Recognition of a bacterial ArsR-type protein by an antibody Fv

The target is a bacterial protein containing an ArsR-type helix-turn-helix domain. Its site combines a helical surface with neighbouring loops and a tryptophan on a strand.

Target sequence: MNRVVTNIDDVATILKLLGDKTRLTMMALLDNKNCCVCELVEFFQMSQPAISQHLRKLKDAGLLNETKKAQWVFYSVNKEHEMYSLIQDILAHVPDQQEKLKELEEKGTRILCE

Starting Fv: VH: QVQLTESGPGLVAPSQSLSITCTVSGFSDDEHIDHWVRQPPGKGLEWLVVIGIEGEKSYNSALKSRLSISKDNSKSQVFLKMNSLQTDDTAMYYCARTASMGYWGQGTTLTVSS VL: DIELTQSPATLSVTPGDSVSLSCRASQSVGAFLHWYQQKSHESPRLLIKYVIFLLSGIPSRFSGSGSGTDFTLSINSVETEDFGMYFCQQGFSEAYTFGGGTKLEIK

Modelled complex:
């Protein structure tokens, strides 16, 4: 079965966004788990403004869903995006981020906003 | 175990420059956010500068013209430089690691005196 | 820059008392508020990160609350080892800031 063909500009936009190491890792993490900004700051060891800037770029491209729960803002991958199958193909080549999450939990540095 | 150790000149004349080195051990990698913080005698804590894992830097707004930060991951070292020292720069200088400053060195005293 | 105002400046108590330390931000810092303890002649020690998350090894009598601009560190039944300085710190803006501190001392 052939995949749905989209225009070159849309594919190029996705590739530019995911060509950044931090954003690629974010997508790999968020495809499997909802995370709040605080969890991402701890995971990436980057400042809150830097994390929020990456999230904004992904959200503006329609790649993320944002959900508010109490004081927390959670992000997850928008699995309804028309190019989600392309994103999955890319992420299949990215190492599983669960081992790093486990390492942070064992050191007592991982937080859970829920 | 994790250890951060500051090394600096101790005594410096006014108008001179400060160079302090933070040596870090006990982390599995050096991909972490790092801070410098100072504390004048009998006073509170003053955040100076941070360097993130992408090389992004943010500075205390009042001091930014006099501060620089750098790191050498191959030696697990973080460096602070501060120019144009005055007597009110006399303080204990700390390095700290992680986004929430979960790890602190023991500090090194700087005295700025004629 | 975001100013953090801690109150009271000094809090004199007897061991066994329960206390609350206030930190008020000049503008919202969301949940990017941390609490540190500093005993005499020691480095600061992280107690609570992101308002409510207690670090491993910190006694459960410590807790944090608040959001936005108003934050509280609570100590239920103060022990003699708890006396010292307490600082709040915001990690929300590009220029991080500490509060002026609260001294917890024996009455």
């Amino acid at each position: 079965m052939n995949r749905v063909v989209t225009n070159i500009d849309d594919v190029a936009t996705i590739l530019k966004l995911l060509g950044d190491k931090t954003r690629l890792t974010m997508m790999a993490l968020l495809d499997n788990k909802n995370c709040c900004v605080c969890e991402l700051v701890e995971f990436f060891q980057m400042s809150q403004p830097a994390i929020s800037q990456h999230l904004r770029k992904l959200k503006d491209a329609g790649l993320l869903n944002e959900t508010k729960k109490a004081q927390w803002v959670f992000y997850s991958v928008n699995k309804e995006h028309e190019m989600y199958s392309l994103i999955q193909d890319i992420l299949a080549h990215v190492p599983d981020q669960q081992e790093k999450l486990k390492e942070l939990e064992e050191k007592g540095t991982r937080i859970l906003c829920e | 175990q994790v250890q951060l150790t500051e090394s600096g000149p101790g005594l410096v004349a006014p108008s001179q420059s400060l160079s302090i080195t933070c040596t870090v051990s006990g982390f599995s990698d050096d991909e972490h956010i790092d801070h410098w913080v100072r504390q004048p005698p009998g006073k509170g804590l003053e955040w100076l500068v941070v360097i993130g894992i992408e090389g992004e830097k943010s500075y205390n707004s009042a001091l930014k013209s006099r501060l620089s930060i750098s790191k050498d991951n191959s030696k697990s070292q973080v460096f602070l430089k501060m120019n144009s020292l005055q007597t009110d720069d006399t303080a204990m200088y700390y390095c700290a690691r992680t986004a929430s400053m979960g790890y602190w060195g023991q500090g090194t005293t700087l005295t700025v005196s004629s | 820059d975001i100013e953090l105002t801690q109150s009271p400046a000094t809090l004199s108590v007897t061991p066994g008392d329960s206390v609350s330390l206030s930190c008020r931000a000049s503008q919202s810092v969301g949940a990017f508020l941390h609490w540190y303890q500093q005993k005499s002649h020691e480095s600061p020690r992280l107690l609570i990160k992101y308002v409510i998350f207690l670090l491993s090894g910190i006694p459960s009598r410590f807790s944090g609350s608040g959001s936005g601009t108003d934050f509280t560190l609570s100590i239920n039944s103060v022990e003699t080892e708890d006396f010292g300085m307490y600082f709040c710190q915001q990690g929300f803006s590009e220029a991080y800031t500490f509060g002026g501190g609260t001294k917890l001392e024996i009455k």

Binder residues carry the prefix H: or L: for the heavy or light chain, and target residues have none. Numbering is sequential along each chain. The effects described here are judged from the interfaces of computed structures, and neither structures nor outcomes are measured.

At the start, L:Phe32 lies against Val37, Cys38, Val41 and Gln48, while L:Lys49 and L:Tyr50 both meet Glu42 and Ile111. Other light-chain residues gather around Trp72, and the heavy chain approaches Thr22, Gln45 and Met46. Each mutant is compared with its parent, the best design so far.

1. H:Ile33Met is expected to enhance affinity. In CDR-H1, isoleucine rests against Gln45 alone, whereas methionine extends along Gln45, Met46 and Ser47 and makes a backbone hydrogen bond to Gln45. The longer, unbranched side chain probably follows this loop more easily. H:Ser100 also gains a hydrogen bond to Glu42, and the mutant becomes the parent.

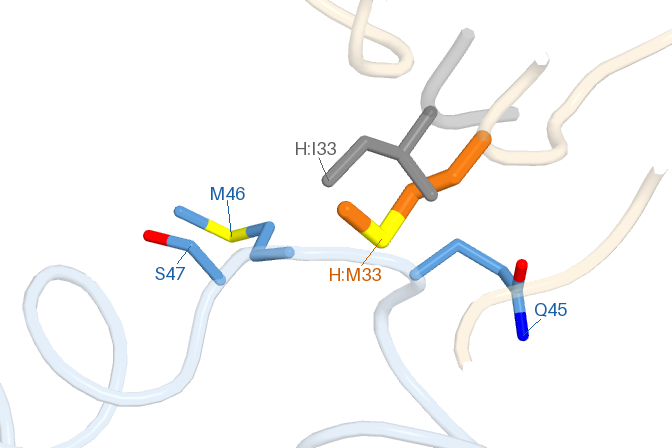
H:Ile33Met beside Gln45, Met46 and Ser47, with the old side chain gray, the new one orange and target residues blue. Each close-up shows one of several predicted models, with close polar atoms joined by dashes; a bond that most other predictions lack is treated as absent in the text.

2. L:Phe53His leaves predicted affinity about the same. The CDR-L2 phenylalanine contacts Trp72 and Ile111. Histidine keeps Ile111, gives up Trp72, and both touches Leu112 and hydrogen-bonds to its backbone. The new interactions may offset the lost aromatic contact. The parent is retained.

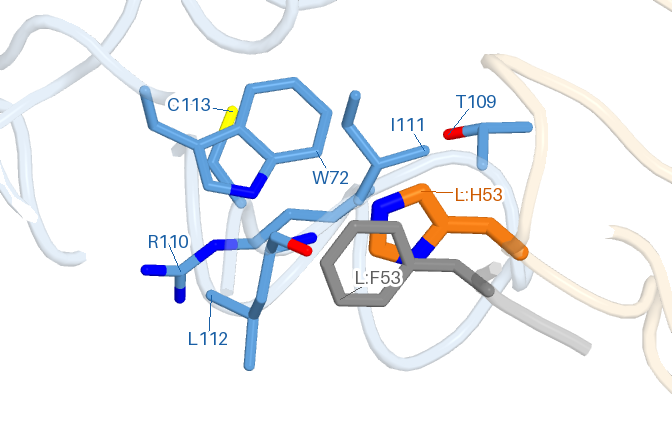
L:Phe53His with Trp72, Ile111 and Leu112.

3. With H:Ala99Leu and L:Phe53Leu, the Fv is predicted to bind more weakly. The CDR-H3 leucine keeps alanine's backbone hydrogen bond to Gln45 and reaches Val41, but the light-chain leucine leaves Trp72 and Ile111 and only grazes Leu112. The bond from H:Met33 to Gln45 and the contact of L:Tyr50 with Ile111 also disappear. These losses plausibly outweigh the gain, though neither edit can be blamed alone.

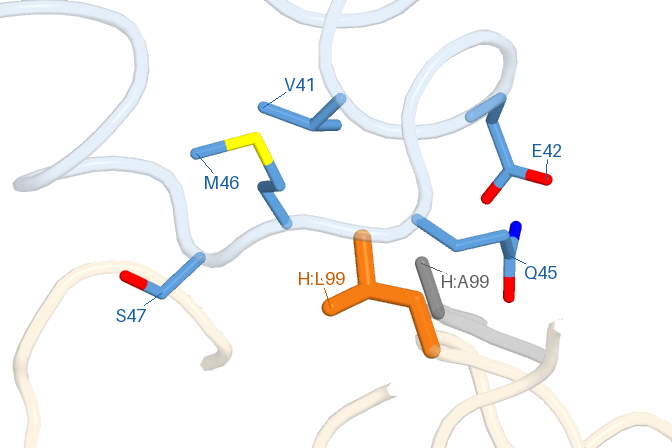
H:Ala99Leu near Val41, Glu42 and Gln45.

4. Pairing H:Gly52Asn with L:Val51Ile has little effect on expected affinity. In CDR-H2, asparagine brushes Gln45 and Met46, where glycine brushes only Gln45. In CDR-L2, isoleucine just reaches Gln71 from a position with no steady contact. L:Lys49 exchanges its salt bridge with Glu42 for a hydrogen bond to the Gly108 backbone. The added bulk finds no firm partner, and neither edit is kept.

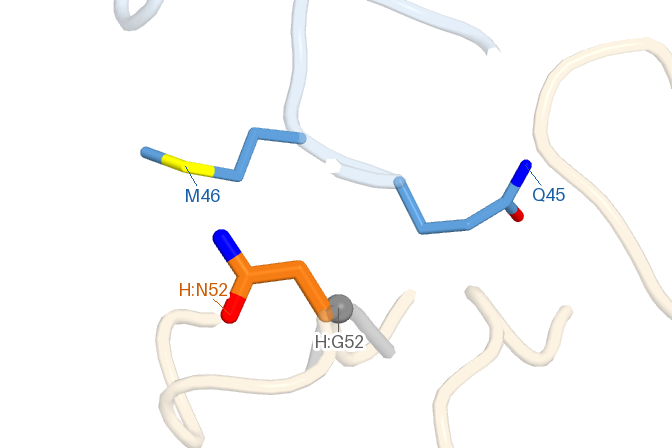
H:Gly52Asn beside Gln45 and Met46.

5. The L:Tyr96Trp mutant is predicted to bind about as tightly as the parent. This CDR-L3 tyrosine only skims Ser47, and tryptophan makes no steady contact, so there appears to be little to gain or lose by enlarging the ring. Tyrosine stays.

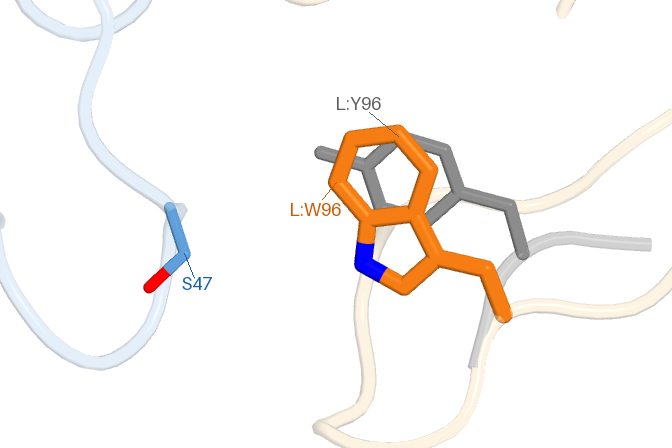
L:Tyr96Trp with Ser47.

6. Together, H:Asp29His and L:Ala31Val are expected to enhance affinity. In CDR-L1, valine keeps alanine's contact with Trp72 and adds Gln71. Neither residue at H:29 steadily touches the target. Elsewhere, H:Glu54 gains a salt bridge with Lys21 as L:Lys49 loses its bridge with Glu42. Fuller packing by valine is a plausible cause, but an indirect effect of removing the CDR-H1 charge cannot be excluded. Both edits pass into the new parent.

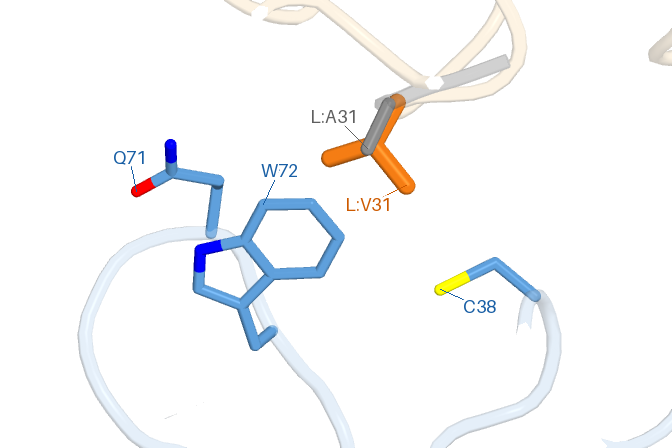
L:Ala31Val near Cys38, Gln71 and Trp72.

7. H:Ser100Arg with L:Tyr96Asp is expected to reduce affinity. The CDR-H3 serine hydrogen-bonds to Glu42, but arginine scarcely meets that carboxylate despite its complementary charge. Aspartate loses tyrosine's faint contact with Ser47. H:Tyr103 also loses a hydrogen bond to the Lys107 backbone, and L:Phe32 leaves Val41. An opposite charge seems to be of little use without the geometry to pair it.

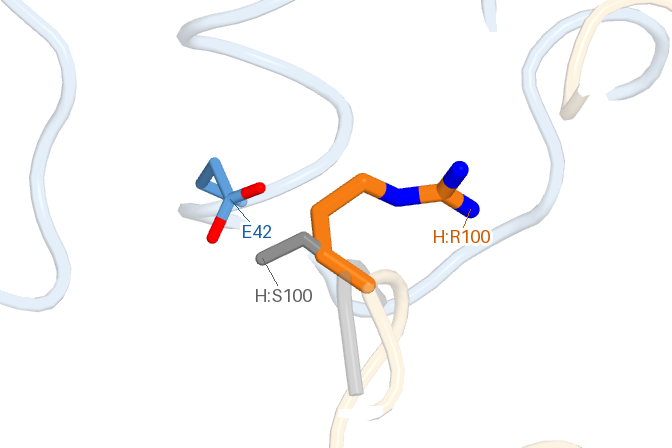
H:Ser100Arg beside Glu42.

8. The mutant carrying H:Ile53Gln and L:Tyr50Asp is predicted to bind more weakly. In CDR-H2, glutamine turns a glancing contact with Phe44 and Gln45 into a hydrogen bond to the Phe44 backbone. In CDR-L2, aspartate still touches Cys38 and Ile111 but loses tyrosine's packing and hydrogen bond with Glu42. L:Lys49 regains its bridge to Glu42 while leaving Ile111, and L:Phe32 leaves Val41. Replacing a ring with an acid near Glu42 is a likely cost, although the pair does not isolate it.

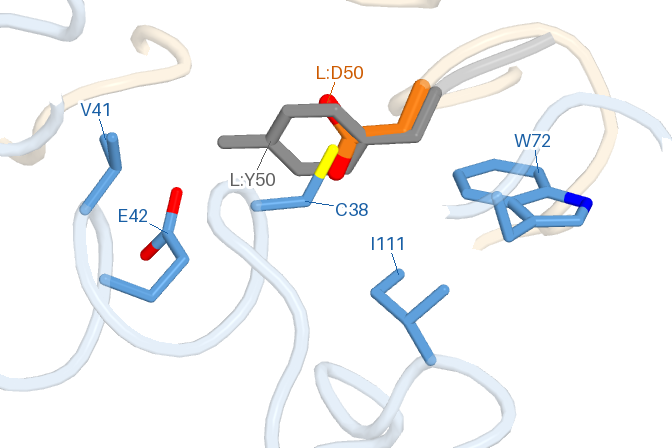
L:Tyr50Asp among Cys38, Glu42 and Ile111.

9. Combining L:Phe32Tyr and L:Phe53Val is expected to reduce affinity. The CDR-L1 tyrosine holds Cys38 and Gln48 but loses Val37 and Val41, perhaps because a hydroxyl suits that nonpolar patch poorly. Valine reaches only Ile111, whereas L:Phe53 in this parent spans Trp72, Ile111, Leu112 and Cys113. Packing thins at both positions, and other losses include the salt bridge from H:Glu54 to Lys21.

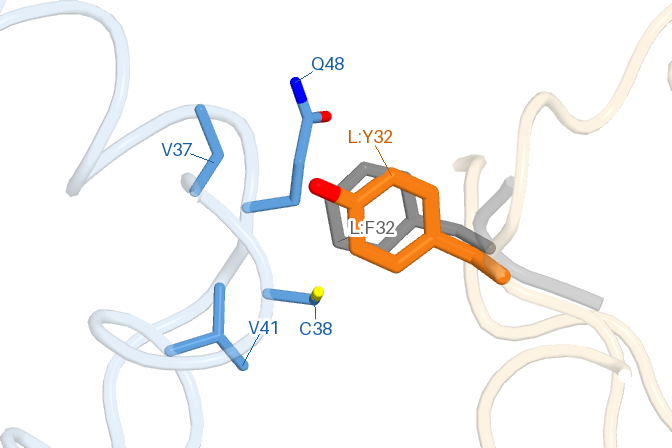
L:Phe32Tyr with Val37, Cys38, Val41 and Gln48.

10. H:Thr98Ile and H:Ser100Ile, both in CDR-H3, make no appreciable difference to predicted affinity. Position H:98 stays at the fringe of Gln45, and isoleucine at H:100 cannot replace serine's hydrogen bond to Glu42. L:Glu94 gains a bond to Ser47, while H:Tyr103 loses its bond to Lys107 and L:Lys49 its contact with Ile111. The serine bond thus appears dispensable in this setting. Neither edit is kept.

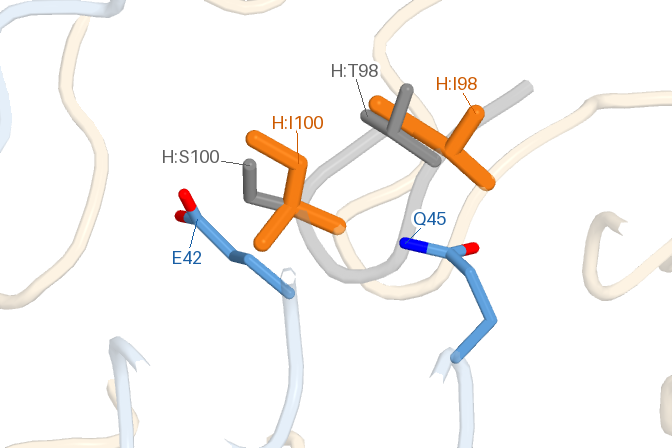
H:Thr98Ile and H:Ser100Ile near Glu42 and Gln45.

11. With H:Ser28Leu and L:Ser93Asp, expected affinity is essentially unchanged. Old and new side chains alike make only marginal contact, with Glu103 and Lys107 from CDR-H1 and with Pro49 from CDR-L3. H:Tyr103 loses its bond to the Lys107 backbone without evident cost. The parent stands.

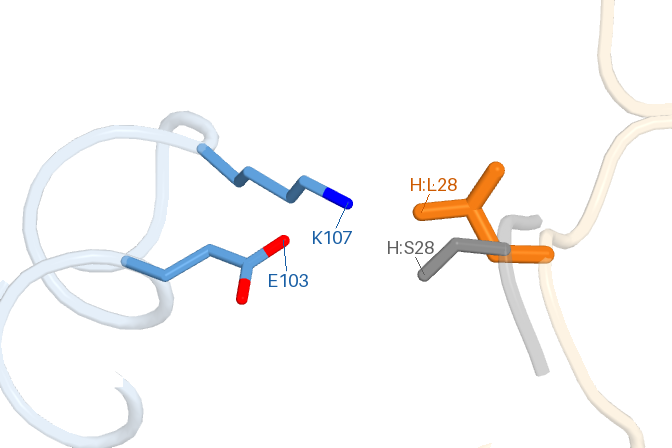
H:Ser28Leu beside Glu103 and Lys107.

12. H:Ser100Asn and L:Val31Ser give an Fv that is predicted to bind more weakly. Asparagine preserves the hydrogen bond to Glu42, while serine at L:31 keeps Trp72 but loses Gln71. L:Lys49 recovers its salt bridge, and H:Tyr103 loses its bond to Lys107. The result fits a preference for valine's nonpolar bulk at L:31, although here too a second edit clouds the attribution.

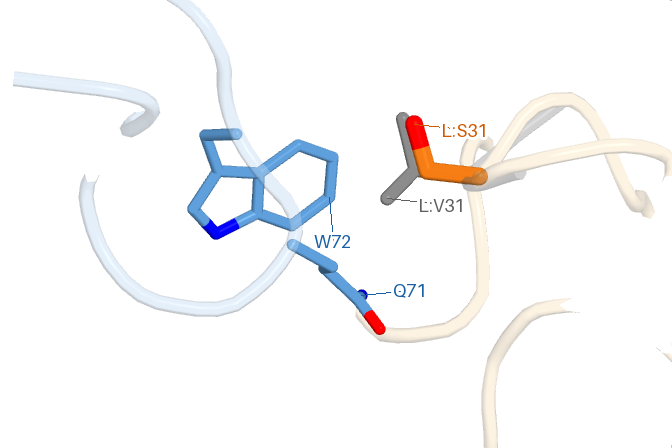
L:Val31Ser with Gln71 and Trp72.

13. L:Tyr50Lys is expected to reduce affinity sharply. Tyrosine lies against Cys38, Glu42 and Ile111 and hydrogen-bonds to Glu42. The lysine cannot be placed with confidence, so its contacts offer no explanation. As a single edit, it does indicate that a positive charge near Glu42 is no substitute for the phenolic ring.

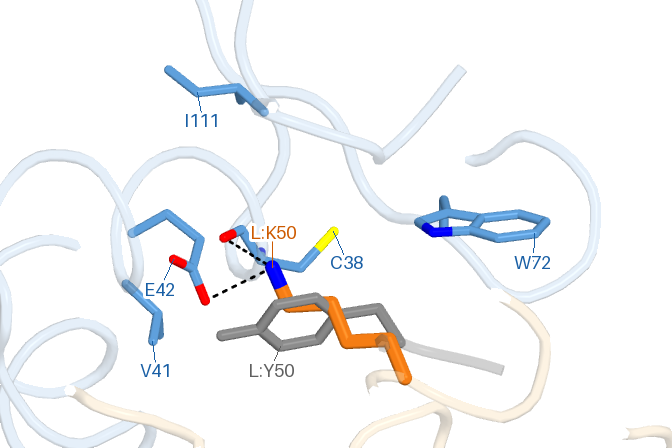
L:Tyr50Lys among Cys38, Glu42 and Ile111.

14. The H:Ala99Glu mutant is predicted to bind more weakly. Glutamate reaches Val41, but it loses the backbone hydrogen bond to Gln45 and brings its negative charge close to Glu42. Repulsion and the missing bond probably outweigh the gains, which include contact between H:Met33 and Ser47 and a restored salt bridge from L:Lys49 to Glu42.

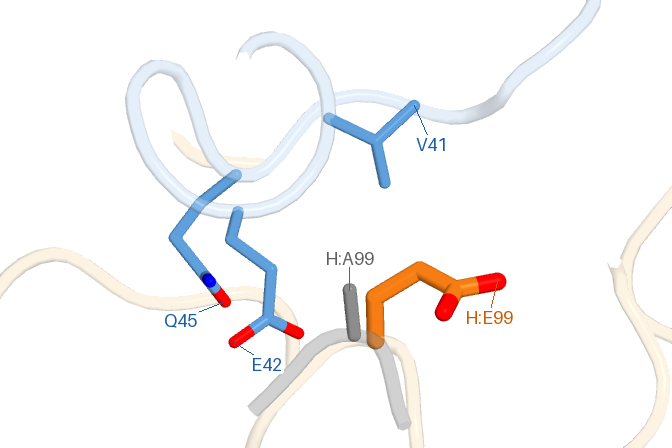
H:Ala99Glu near Val41, Glu42 and Gln45.

15. With L:Tyr50Leu, the Fv is predicted to bind far more weakly. Leucine retains only Cys38, giving up Ile111 and both kinds of contact with Glu42. L:Lys49 also leaves Ile111, H:Tyr103 loses its bond to Lys107, and H:Glu54 trades Lys21 for Thr22. Hydrophobicity alone seems insufficient where tyrosine supplies both a broad ring and a hydrogen-bond donor.

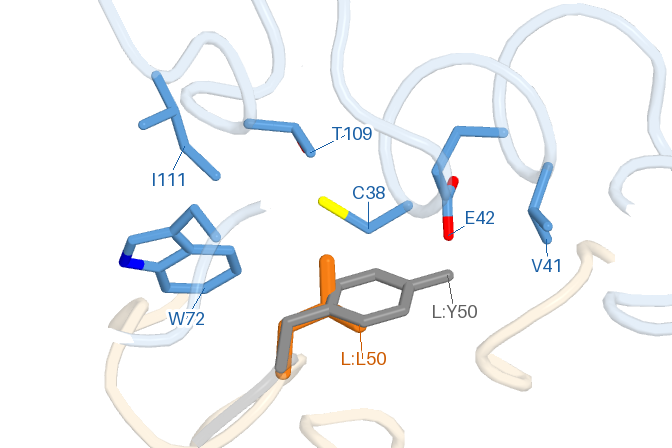
L:Tyr50Leu with Cys38, Glu42 and Ile111.

16. L:Phe32Met with L:Ser93Thr leaves predicted affinity close to that of the parent. Methionine covers Val37, Cys38 and Gln48, missing only Val41, and threonine remains at the edge of Pro49, as serine does. L:Glu94 gains a hydrogen bond to Ser47. A flexible nonpolar chain can apparently do much of the ring's work at L:32, but neither edit is adopted.

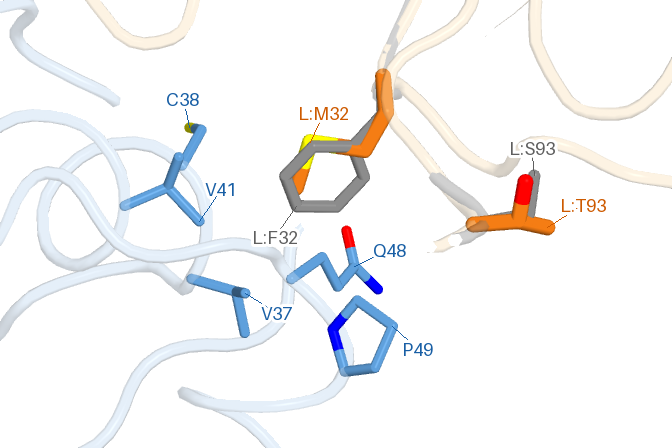
L:Phe32Met and L:Ser93Thr near Val37, Cys38, Val41, Gln48 and Pro49.

17. H:Gly102Gln and H:Tyr103Phe, neighbours in CDR-H3, are expected to enhance affinity. Where glycine has no steady contact, glutamine hydrogen-bonds to Thr109 and to the Lys107 backbone, taking over the latter role from tyrosine. Phenylalanine settles against Lys107, joined by H:Val2 and H:Phe27, and H:Ser28 gains a backbone hydrogen bond to Glu103. L:Phe32 loses Val41. The edits may work together, one supplying polar bonds and the other nonpolar surface for the lysine's hydrocarbon stem. This mutant becomes the parent.

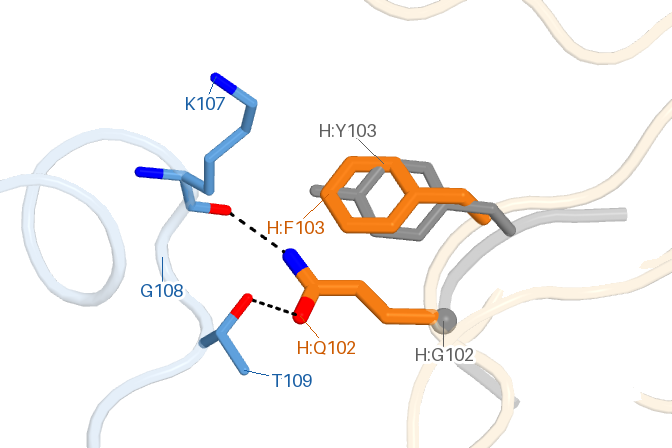
H:Gly102Gln and H:Tyr103Phe beside Lys107, Gly108 and Thr109.

18. H:Phe103Tyr with L:Lys49Tyr is expected to reduce affinity. The restored heavy-chain tyrosine only grazes Lys107 and Thr109, and the links from H:Val2 and H:Gly26 to Lys107 and from the H:Ser28 backbone to Glu103 are lost. In this parent, the framework residue L:Lys49 forms a salt bridge with Glu42, bonds to the Thr109 backbone and touches Ile111. Tyrosine keeps Ile111 and bonds to the Gly108 backbone instead, but cannot supply the charge. Either edit could account for the decline, and neither is kept.

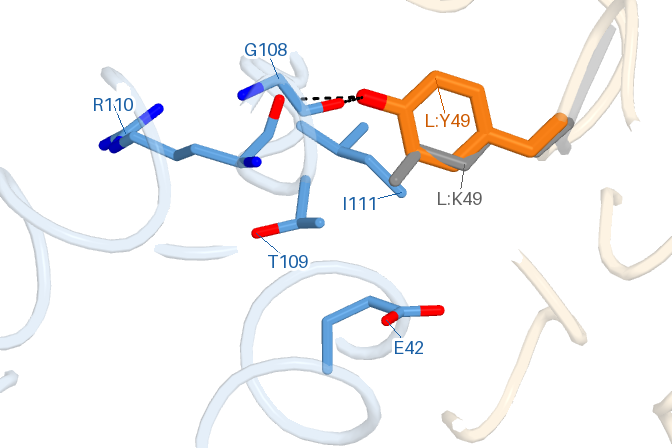
L:Lys49Tyr with Glu42, Gly108, Thr109 and Ile111.

The best design overall is mutant 17, which carries H:Asp29His, H:Ile33Met, H:Gly102Gln, H:Tyr103Phe and L:Ala31Val. It is predicted to bind far more tightly than the starting Fv, and its interface is modelled with confidence.

Final Fv: VH: QVQLTESGPGLVAPSQSLSITCTVSGFSHDEHMDHWVRQPPGKGLEWLVVIGIEGEKSYNSALKSRLSISKDNSKSQVFLKMNSLQTDDTAMYYCARTASMQFWGQGTTLTVSS VL: DIELTQSPATLSVTPGDSVSLSCRASQSVGVFLHWYQQKSHESPRLLIKYVIFLLSGIPSRFSGSGSGTDFTLSINSVETEDFGMYFCQQGFSEAYTFGGGTKLEIK

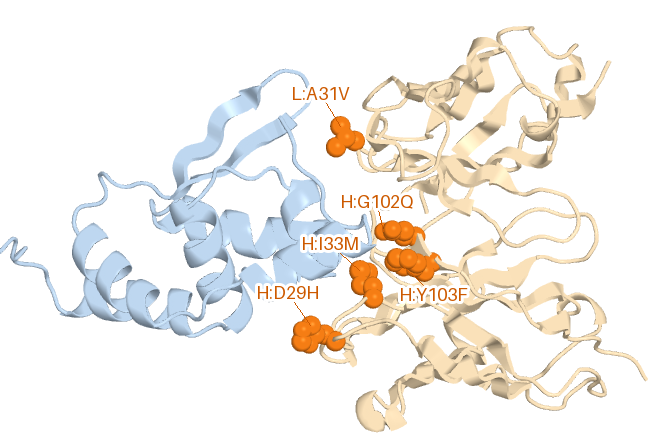
The final complex, with the target pale blue, the binder pale orange and side chains that differ from the start as orange spheres.

The predictions favor a binder that covers the surface around Cys38, Trp72 and Ile111 while giving Glu42 well-placed polar partners. Tyrosine at L:50 is the clearest preference, accompanied by lysine at L:49. Beside them, the favored side chains are a large nonpolar one at L:32, phenylalanine or methionine, a ring at L:53, phenylalanine or histidine, and valine at L:31. On the heavy chain, they are methionine at H:33 along the Gln45 loop, a small residue at H:99, and glutamine with phenylalanine at H:102 and H:103 to engage Lys107 and Thr109.

The predictions disfavor charged or aliphatic replacements for L:Tyr50 and an acid at H:99 next to Glu42. Less certainly, because the evidence comes from paired edits, they also disfavor aliphatic residues at L:53 and arginine at H:100. Substitutions that remain at the fringe of the interface, as at H:28, H:52, H:98 and L:93, are expected to offer little.